User: Which surface of the target, an FG-GAP repeat-containing protein from Profundicola chukchiensis, does this 77-residue minibinder cover?

Target sequence: MILRFFLLTLFIFGINNLSAQTSLEAQNRILKQFNHLIPTSASFASWTMYEGDINGDKKKDYIFSYILSNKHNRSSHAGSGVILVTKGKSNKFSLLGHIPSSNKNIYAFNAFSKNILHLSEYDAASNYQKVKRQLKYQLKGGKFVRL

Starting binder: MRIRAYTSVRLGGNTYAVPVVERRRRRRRRRRRRPTSDYVVIDEREVIDLMRRRGVSSSLINAFRALNRPARRAARR

Folding the sequences together gives this model.
């Protein structure tokens, strides 16, 4: 009994570890592959990746939300953005869309359903603590179009 | 939509990952002698404490918190 419980615990624990490591490795690959999309004066400071079948095509898609810092002042943020990618061949990702911030507002993923991306926008008025507004984007022809 | 998310932050040459969804205790993993990735997995409170001690601005901390929120709603028609 104790041995079987112990083996079951190890099995569950091992499965969880592999999933966590795979997700973090995907984040690393996205950071490396798409570093050219951000200004050369900036670097990725914080990011989140969401996985799922976002457009209903049974492929794994990833929404990658990011916050930038200035390379010379890493204590504060320097913009944000959202990248939508799908798995391609040969350990590469295909870019389905990119929404960089045109100012220092923060765009955080809220939901994606029926080809519409919902973002929550935060700004300096609330010191980025309250949602300023919801933004909607539709994916058309490999680009996000604001609705 | 199924969401698996970690919110990561880069601090002082290290990268920390915070799970958005609670997982079973990660402390049993302390028996590992070396990390299996470039990421150090810790909880949100601990990484915010680190950011504050390193002089990270409240705006960047709040931006991180905004990214670390679970997605809460499906899109509406």
């Amino acid at each position: 009994m104790i041995l079987r419980f112990f083996l079951l615990t190890l099995f569950i624990f091992g499965i969880n570890n592999l999933s966590a490591q795979t997700s973090l490795e995907a984040q690393n690959r996205i950071l490396k592959q798409f570093n050219h999309l951000i200004p050369t004066s900036a670097s990725f400071a914080s990011w989140t990746m969401y996985e799922g079948d976002i457009n209903g095509d049974k492929k794994k898609d990833y929404i990658f939300s990011y916050i930038l810092s200035n390379k010379h002042n890493r204590s504060s943020h320097a913009g944000s953005g959202v990248i939508l990618v799908t798995k391609g061949k040969s350990n590469k990702f295909s870019l389905l869309g990119h929404i960089p911030s045109s100012n220092k507002n923060i765009y955080a993923f809220n939901a994606f359903s029926k080809n519409i991306l919902h973002l929550s926008e935060y700004d300096a008025a609330s010191n980025y603590q309250k949602v300023k507004r919801q933004l909607k984007y539709q994916l058309k022809g490999g680009k996000f179009v604001r609705l | 939509m199924r969401i698996r998310a970690y919110t990561s932050v880069r601090l002082g040459g290290n990268t920390y990952a915070v799970p958005v969804v609670e997982r079973r205790r990660r402390r049993r993993r302390r028996r590992r002698r070396r990390p299996t990735s470039d990421y150090v997995v810790i909880d949100e409170r601990e990484v915010i404490d680190l950011m504050r001690r390193r002089g990270v601005s409240s705006s960047l901390i709040n931006a991180f918190r905004a990214l670390n929120r679970p997605a809460r709603r499906a899109a509406r028609r």

Reply: It covers a group of strands, with a neighbouring helix and loops. The binder's first strand runs along target A45 to E51, while its second helix lies across target I67, I106 and Y122. All structures and effects on binding here are computed, not measured.

User: Binder loop residues R23 and V41 only graze target N16 and L24. Does the R23->K/V41->A candidate lose affinity?

Reply: No, predicted affinity is preserved. Neither new residue holds a steady contact, so both positions seem peripheral. The starting binder remains the parent sequence, which changes only when a candidate improves on it.

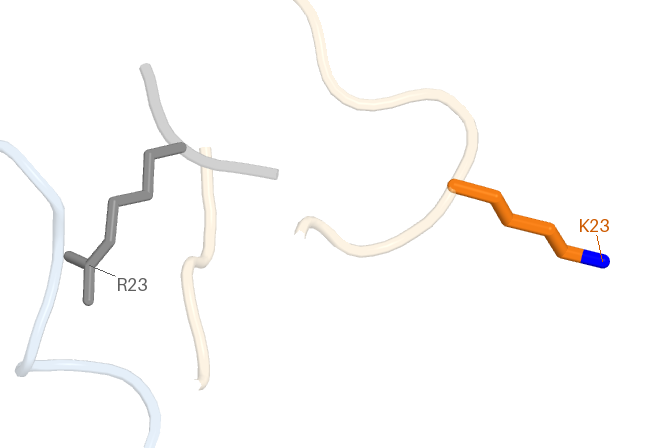
R23->K, with the old binder overlaid on the new pose and no target residue near enough to draw; close-ups show old side chains gray, new ones orange and target residues blue. These views use one predicted model apiece and draw its polar contacts as dashes; a bond that most other predictions lack is treated as absent in the text.

User: Binder V9 rests on target S46, T36 brushes Q21, and R69 packs against and hydrogen-bonds to Y122. Following V9->H/T36->S/R69->V, how does binding compare with the parent sequence?

Reply: It is predicted to be comparable. H9 hydrogen-bonds to target S46 and the A45 backbone, S36 stays marginal, and V69 nearly lets go of Y122. Gains and losses may cancel.

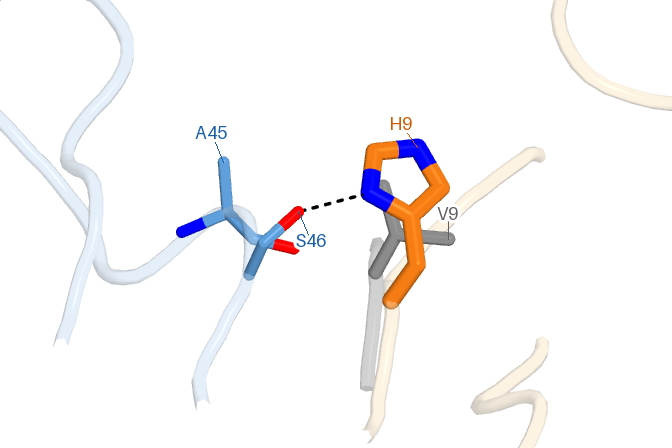
V9->H beside target A45 and S46.

User: Binder R10 pairs with the backbone of target A45 and lies on W47, V9 touches S46, and S57 bonds to the S75 backbone. How does binding shift, if at all, with V9->N/R10->W/S57->N?

Reply: The prediction shifts downward, and the binder changes pose. N9 takes over the pairing with target A45, W10 reaches I67 and the R74 and S76 backbones, and N57 loses steady contact. The bulky indole may pull the strand out of place, though no substitution is isolated.

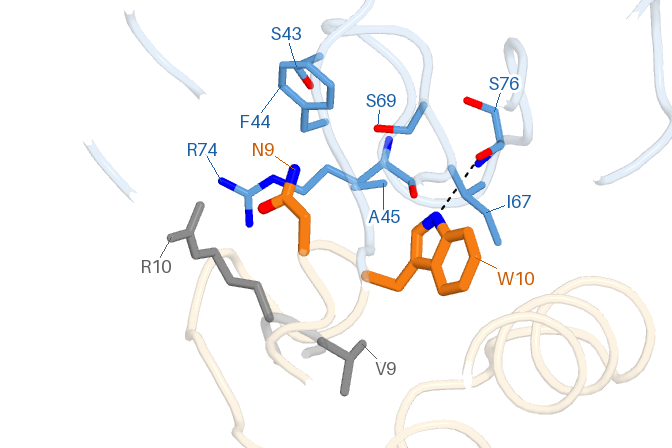
R10->W/V9->N near target A45, I67, R74 and S76, with the old binder overlaid on the new pose.

User: Binder A17 contacts target L24, A66 contacts Y122, and S57 holds the S75 backbone. How does A17->Q/S57->N/A66->S affect the thermodynamic favourability of binding?

Reply: It is essentially unaffected in the prediction. Q17 skims the target helix, N57 keeps the backbone pairing with S75, and S66 still sits on Y122. Serine is probably small enough to stand in for alanine.

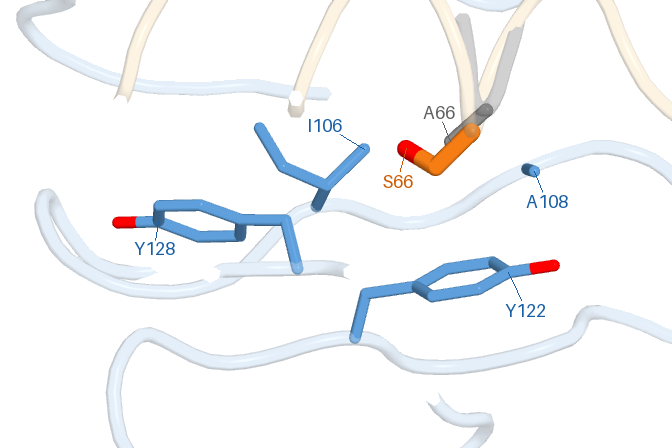
A66->S among target I106, A108, Y122 and Y128.

User: Binder T7 hydrogen-bonds to target T48, while N62 bonds to the N127 backbone and leans on Y128. Does T7->M/N62->G lose affinity?

Reply: Yes, a large loss is predicted. M7 and G62 make only glancing contact, and binder L67 and R69 lose bonds to target T48 and Y122. Methionine lacks threonine's hydroxyl, and glycine can loosen a helix, so either could be responsible.

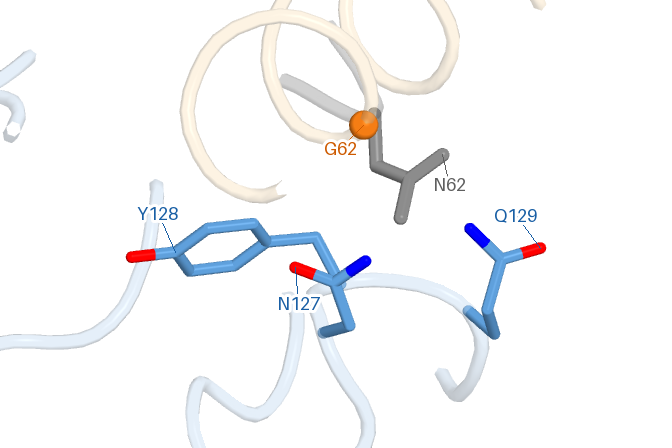
N62->G beside target N127, Y128 and Q129.

User: Binder S57 bonds to target S75, and S58 to N127. After S57->L/S58->H, how does the candidate compare with the parent sequence?

Reply: Its modelled binding is similar. L57 and H58 give up those hydrogen bonds and merely brush the same partners. Such bonds at the rim may be worth little because water can replace them.

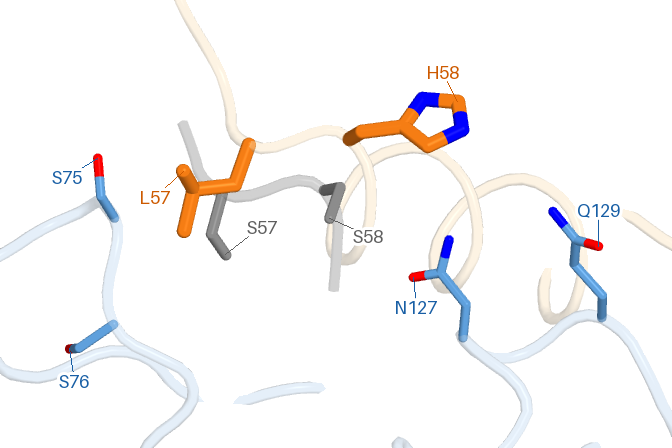
S57->L/S58->H near target S75, S76, N127 and Q129.

User: Binder R4 forms a salt bridge with target E51, S8 pairs with W47 and bonds to Q27 and S46, and A63 sits against I67 and I106. Which way, if any, does R4->Q/S8->P/A63->E move binding?

Reply: Predicted binding falls sharply, and no reliable pose emerges from which to read contacts. Proline lacks the backbone NH used in strand pairing, glutamate brings charge to a hydrophobic patch, and glutamine cannot form a salt bridge. Any of these might contribute.

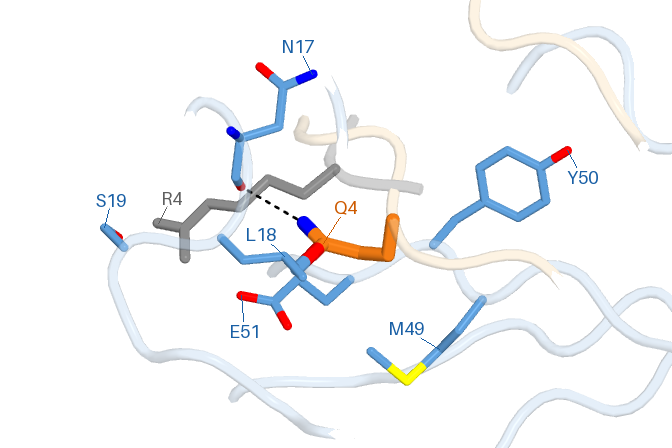
R4->Q with target S19, M49, Y50 and E51.

User: Binder R10 contacts target A45 and W47, and R72 just reaches N110. What does R10->V/R72->M do to the favourability of binding?

Reply: The computed favourability hardly changes. M72 has no lasting contact, but V10 keeps both the pairing with target A45 and the packing on W47. Neither apparently needs arginine's charge.

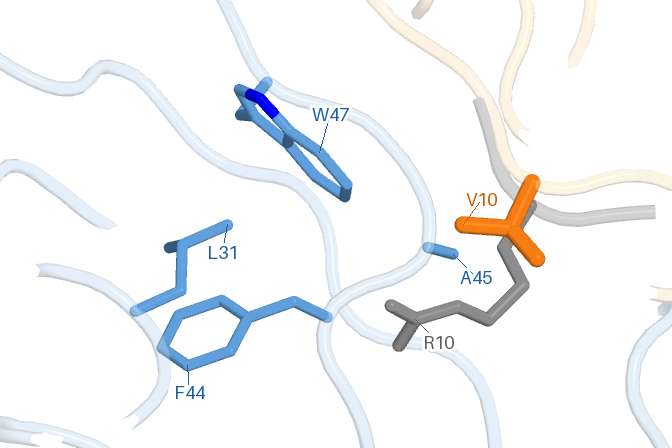
R10->V near target F44, A45 and W47.

User: Binder I3 touches target Y50, Y39 lies on L24, N28 and W47, and S59 meets Y128. Does I3->L/Y39->E/S59->W lose affinity?

Reply: No, it is predicted to gain a great deal, and becomes the parent sequence. L3 spreads over target Y50, G52, I54 and F109. E39 keeps L24 and a hydrogen bond to N28, adding a bond from its backbone to Q21. W59 packs against I67, S75 and H77 and bonds to the S75 backbone. Broader hydrophobic packing at both ends of the site is a plausible cause, but the three share the credit.

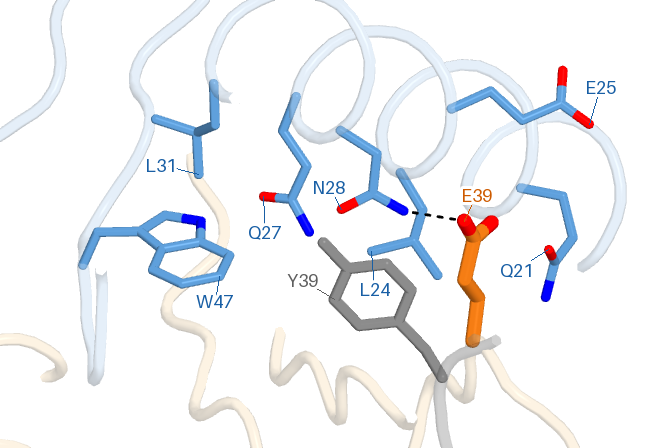
Y39->E near target Q21, L24, N28 and W47.

User: Binder V40 has no stable contact, and F64 lightly touches target S46. Following V40->T/F64->Y, how does binding compare?

Reply: It is predicted to be much worse. T40 stays off the target and Y64 only grazes S46 and I67, so their contacts do not explain the drop. The added hydroxyls might disturb the binder's own packing.

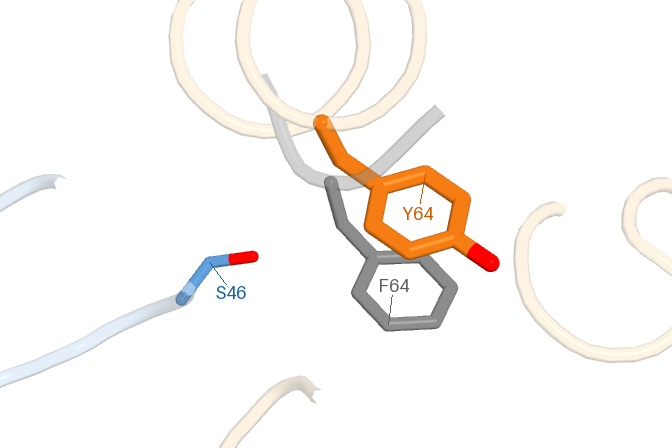
F64->Y beside target S46.

User: Binder R4 now bonds to target S19 as well as E51, V9 rests on S46, and T15 on W47. Does binding shift with R4->Y/V9->G/T15->K?

Reply: It shifts far downward in the prediction, and the pose changes. None of the new residues keeps steady contact, and binder L3 leaves target G52, I54 and F109. Losing the salt bridge while putting flexible glycine in the strand may unseat that edge.

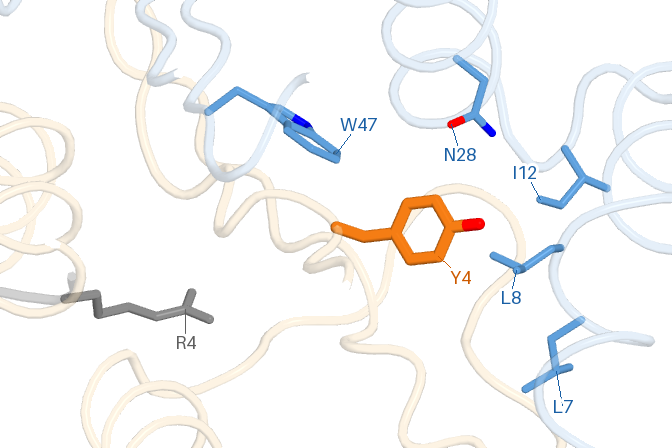
R4->Y with target L7, L8, I12, N28 and W47, and the old binder overlaid on the new pose.

User: Binder S8 bonds to target Q27 and pairs with W47, E39 contacts Q21, L24 and N28, and A74 has no steady partner. How does S8->L/E39->I/A74->I affect favourability?

Reply: The computed favourability goes down. L8 keeps its backbone bonds but loses target Q27, I39 retains only L24, and I74 reaches Y50. The pose moves, and binder R4 loses its salt bridge. The lost hydrogen bonds to the target helix may outweigh the added packing.

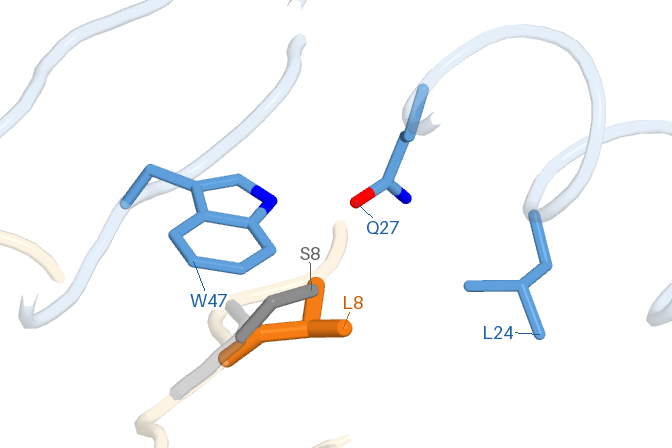
S8->L among target L24, Q27 and W47.

User: Binder L3 nestles among target Y50, G52, I54 and F109, and T15 lies on W47. Does L3->F/T15->A lose affinity?

Reply: Yes, predicted affinity drops. A15 still touches target W47, but F3 keeps only Y50, the pose shifts, and the R4 salt bridge to target E51 breaks. A rigid ring probably fits this patch less well than leucine, though A15 may contribute.

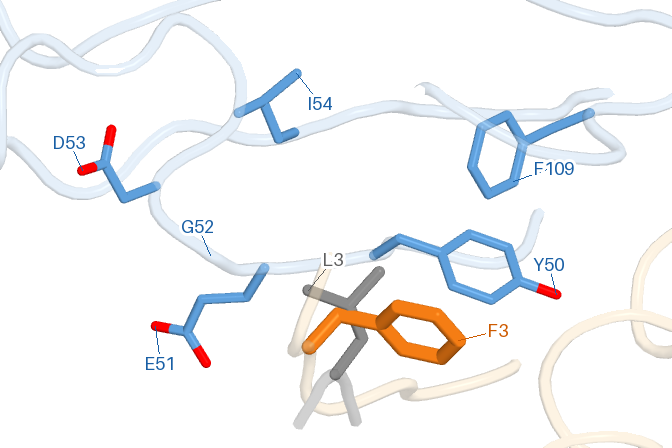
L3->F near target Y50, G52, I54 and F109.

User: Binder P70 and A74, in the second helix, have no steady target contact. Following P70->Q/A74->V, how does the candidate compare with the parent sequence?

Reply: It is predicted to bind better, and becomes the parent sequence. Q70 packs against target A108 and Y122, hydrogen-bonding to Y122 and the F109 backbone. V74 covers Y50, F109 and N110, and binder R77 gains bonds to N110. Together they seem to extend the helix's grip, and removing proline may also steady it.

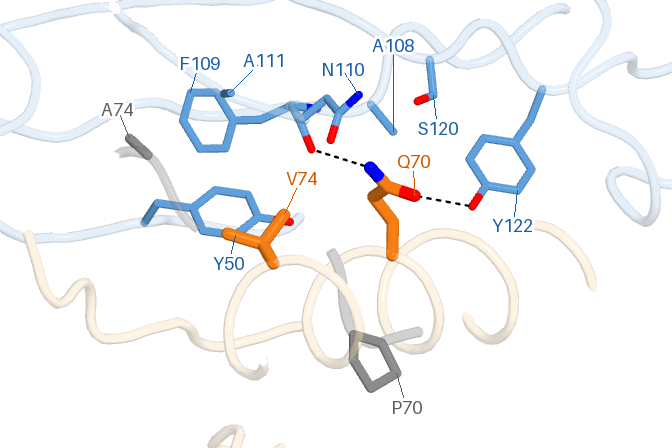
P70->Q/A74->V against target Y50, A108, F109, N110 and Y122.

User: Binder R10 contacts target A45, W47 and R74, while E39 now only skims L24. How does binding shift, if at all, with R10->E/E39->Y?

Reply: No real shift is predicted, so the parent sequence stays. E10 keeps those contacts and adds a salt bridge to target R74, and Y39 packs on L24. Since tyrosine can return here, E39 probably was not the main source of the earlier gain.

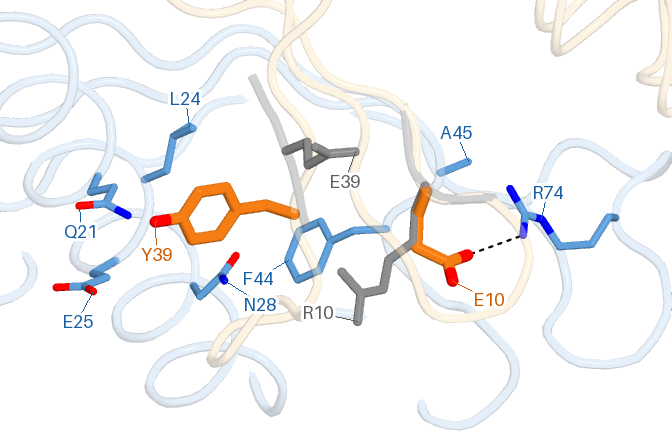
R10->E/E39->Y near target L24, N28, A45 and R74.

User: Binder G12 and T36 have no steady contact, and A63 now touches target Y128. How is favourability affected by G12->D/T36->V/A63->G?

Reply: It is about the same in the prediction. D12 stays clear, V36 brushes target F13, and G63 only grazes I67, I106 and Y128. Position 63 seems to tolerate a smaller residue.

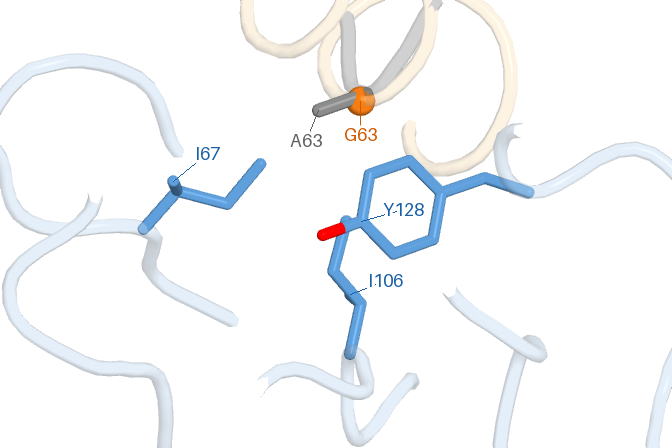
A63->G near target I67, I106 and Y128.

User: Which design is best overall, and what does this target want from a binder?

Reply: The best carries I3->L/Y39->E/S59->W/P70->Q/A74->V. It has a confidently modelled interface and is predicted to bind far better than the start.

Final binder: MRLRAYTSVRLGGNTYAVPVVERRRRRRRRRRRRPTSDEVVIDEREVIDLMRRRGVSSWLINAFRALNRQARRVARR

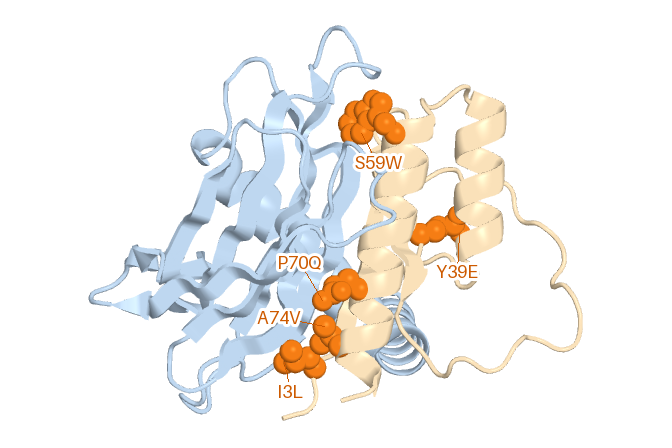
The final complex, with the target pale blue, the binder pale orange and side chains that differ from the start as orange spheres.

The predictions favor a binder strand, positions 4 to 10, paired along target A45 to E51. It keeps R4 beside target E51, and small hydroxyl residues at 7 and 8 for T48 and Q27. Just before it, leucine at 3 fills the patch around target Y50, I54 and F109.

On the binder helix, they favor tryptophan at 59 against target I67 and H77, small residues at 63 and 66, and the unchanged L67 against W47 and I106. Glutamine at 70 supplies hydrogen bonds to target Y122 and F109, and valine at 74 covers Y50. Binder positions 23, 36, 41, 57, 58 and 72 look permissive, and 10 accepts valine or glutamate.

Candidates are predicted to fare worse with proline or glycine in the strand, aromatic rings at 3, 4 or 10, lost hydroxyls at 7 or 8, glycine at 62, glutamate at 63, or T40 with Y64. Each came with other substitutions, so these are cautions rather than isolated causes.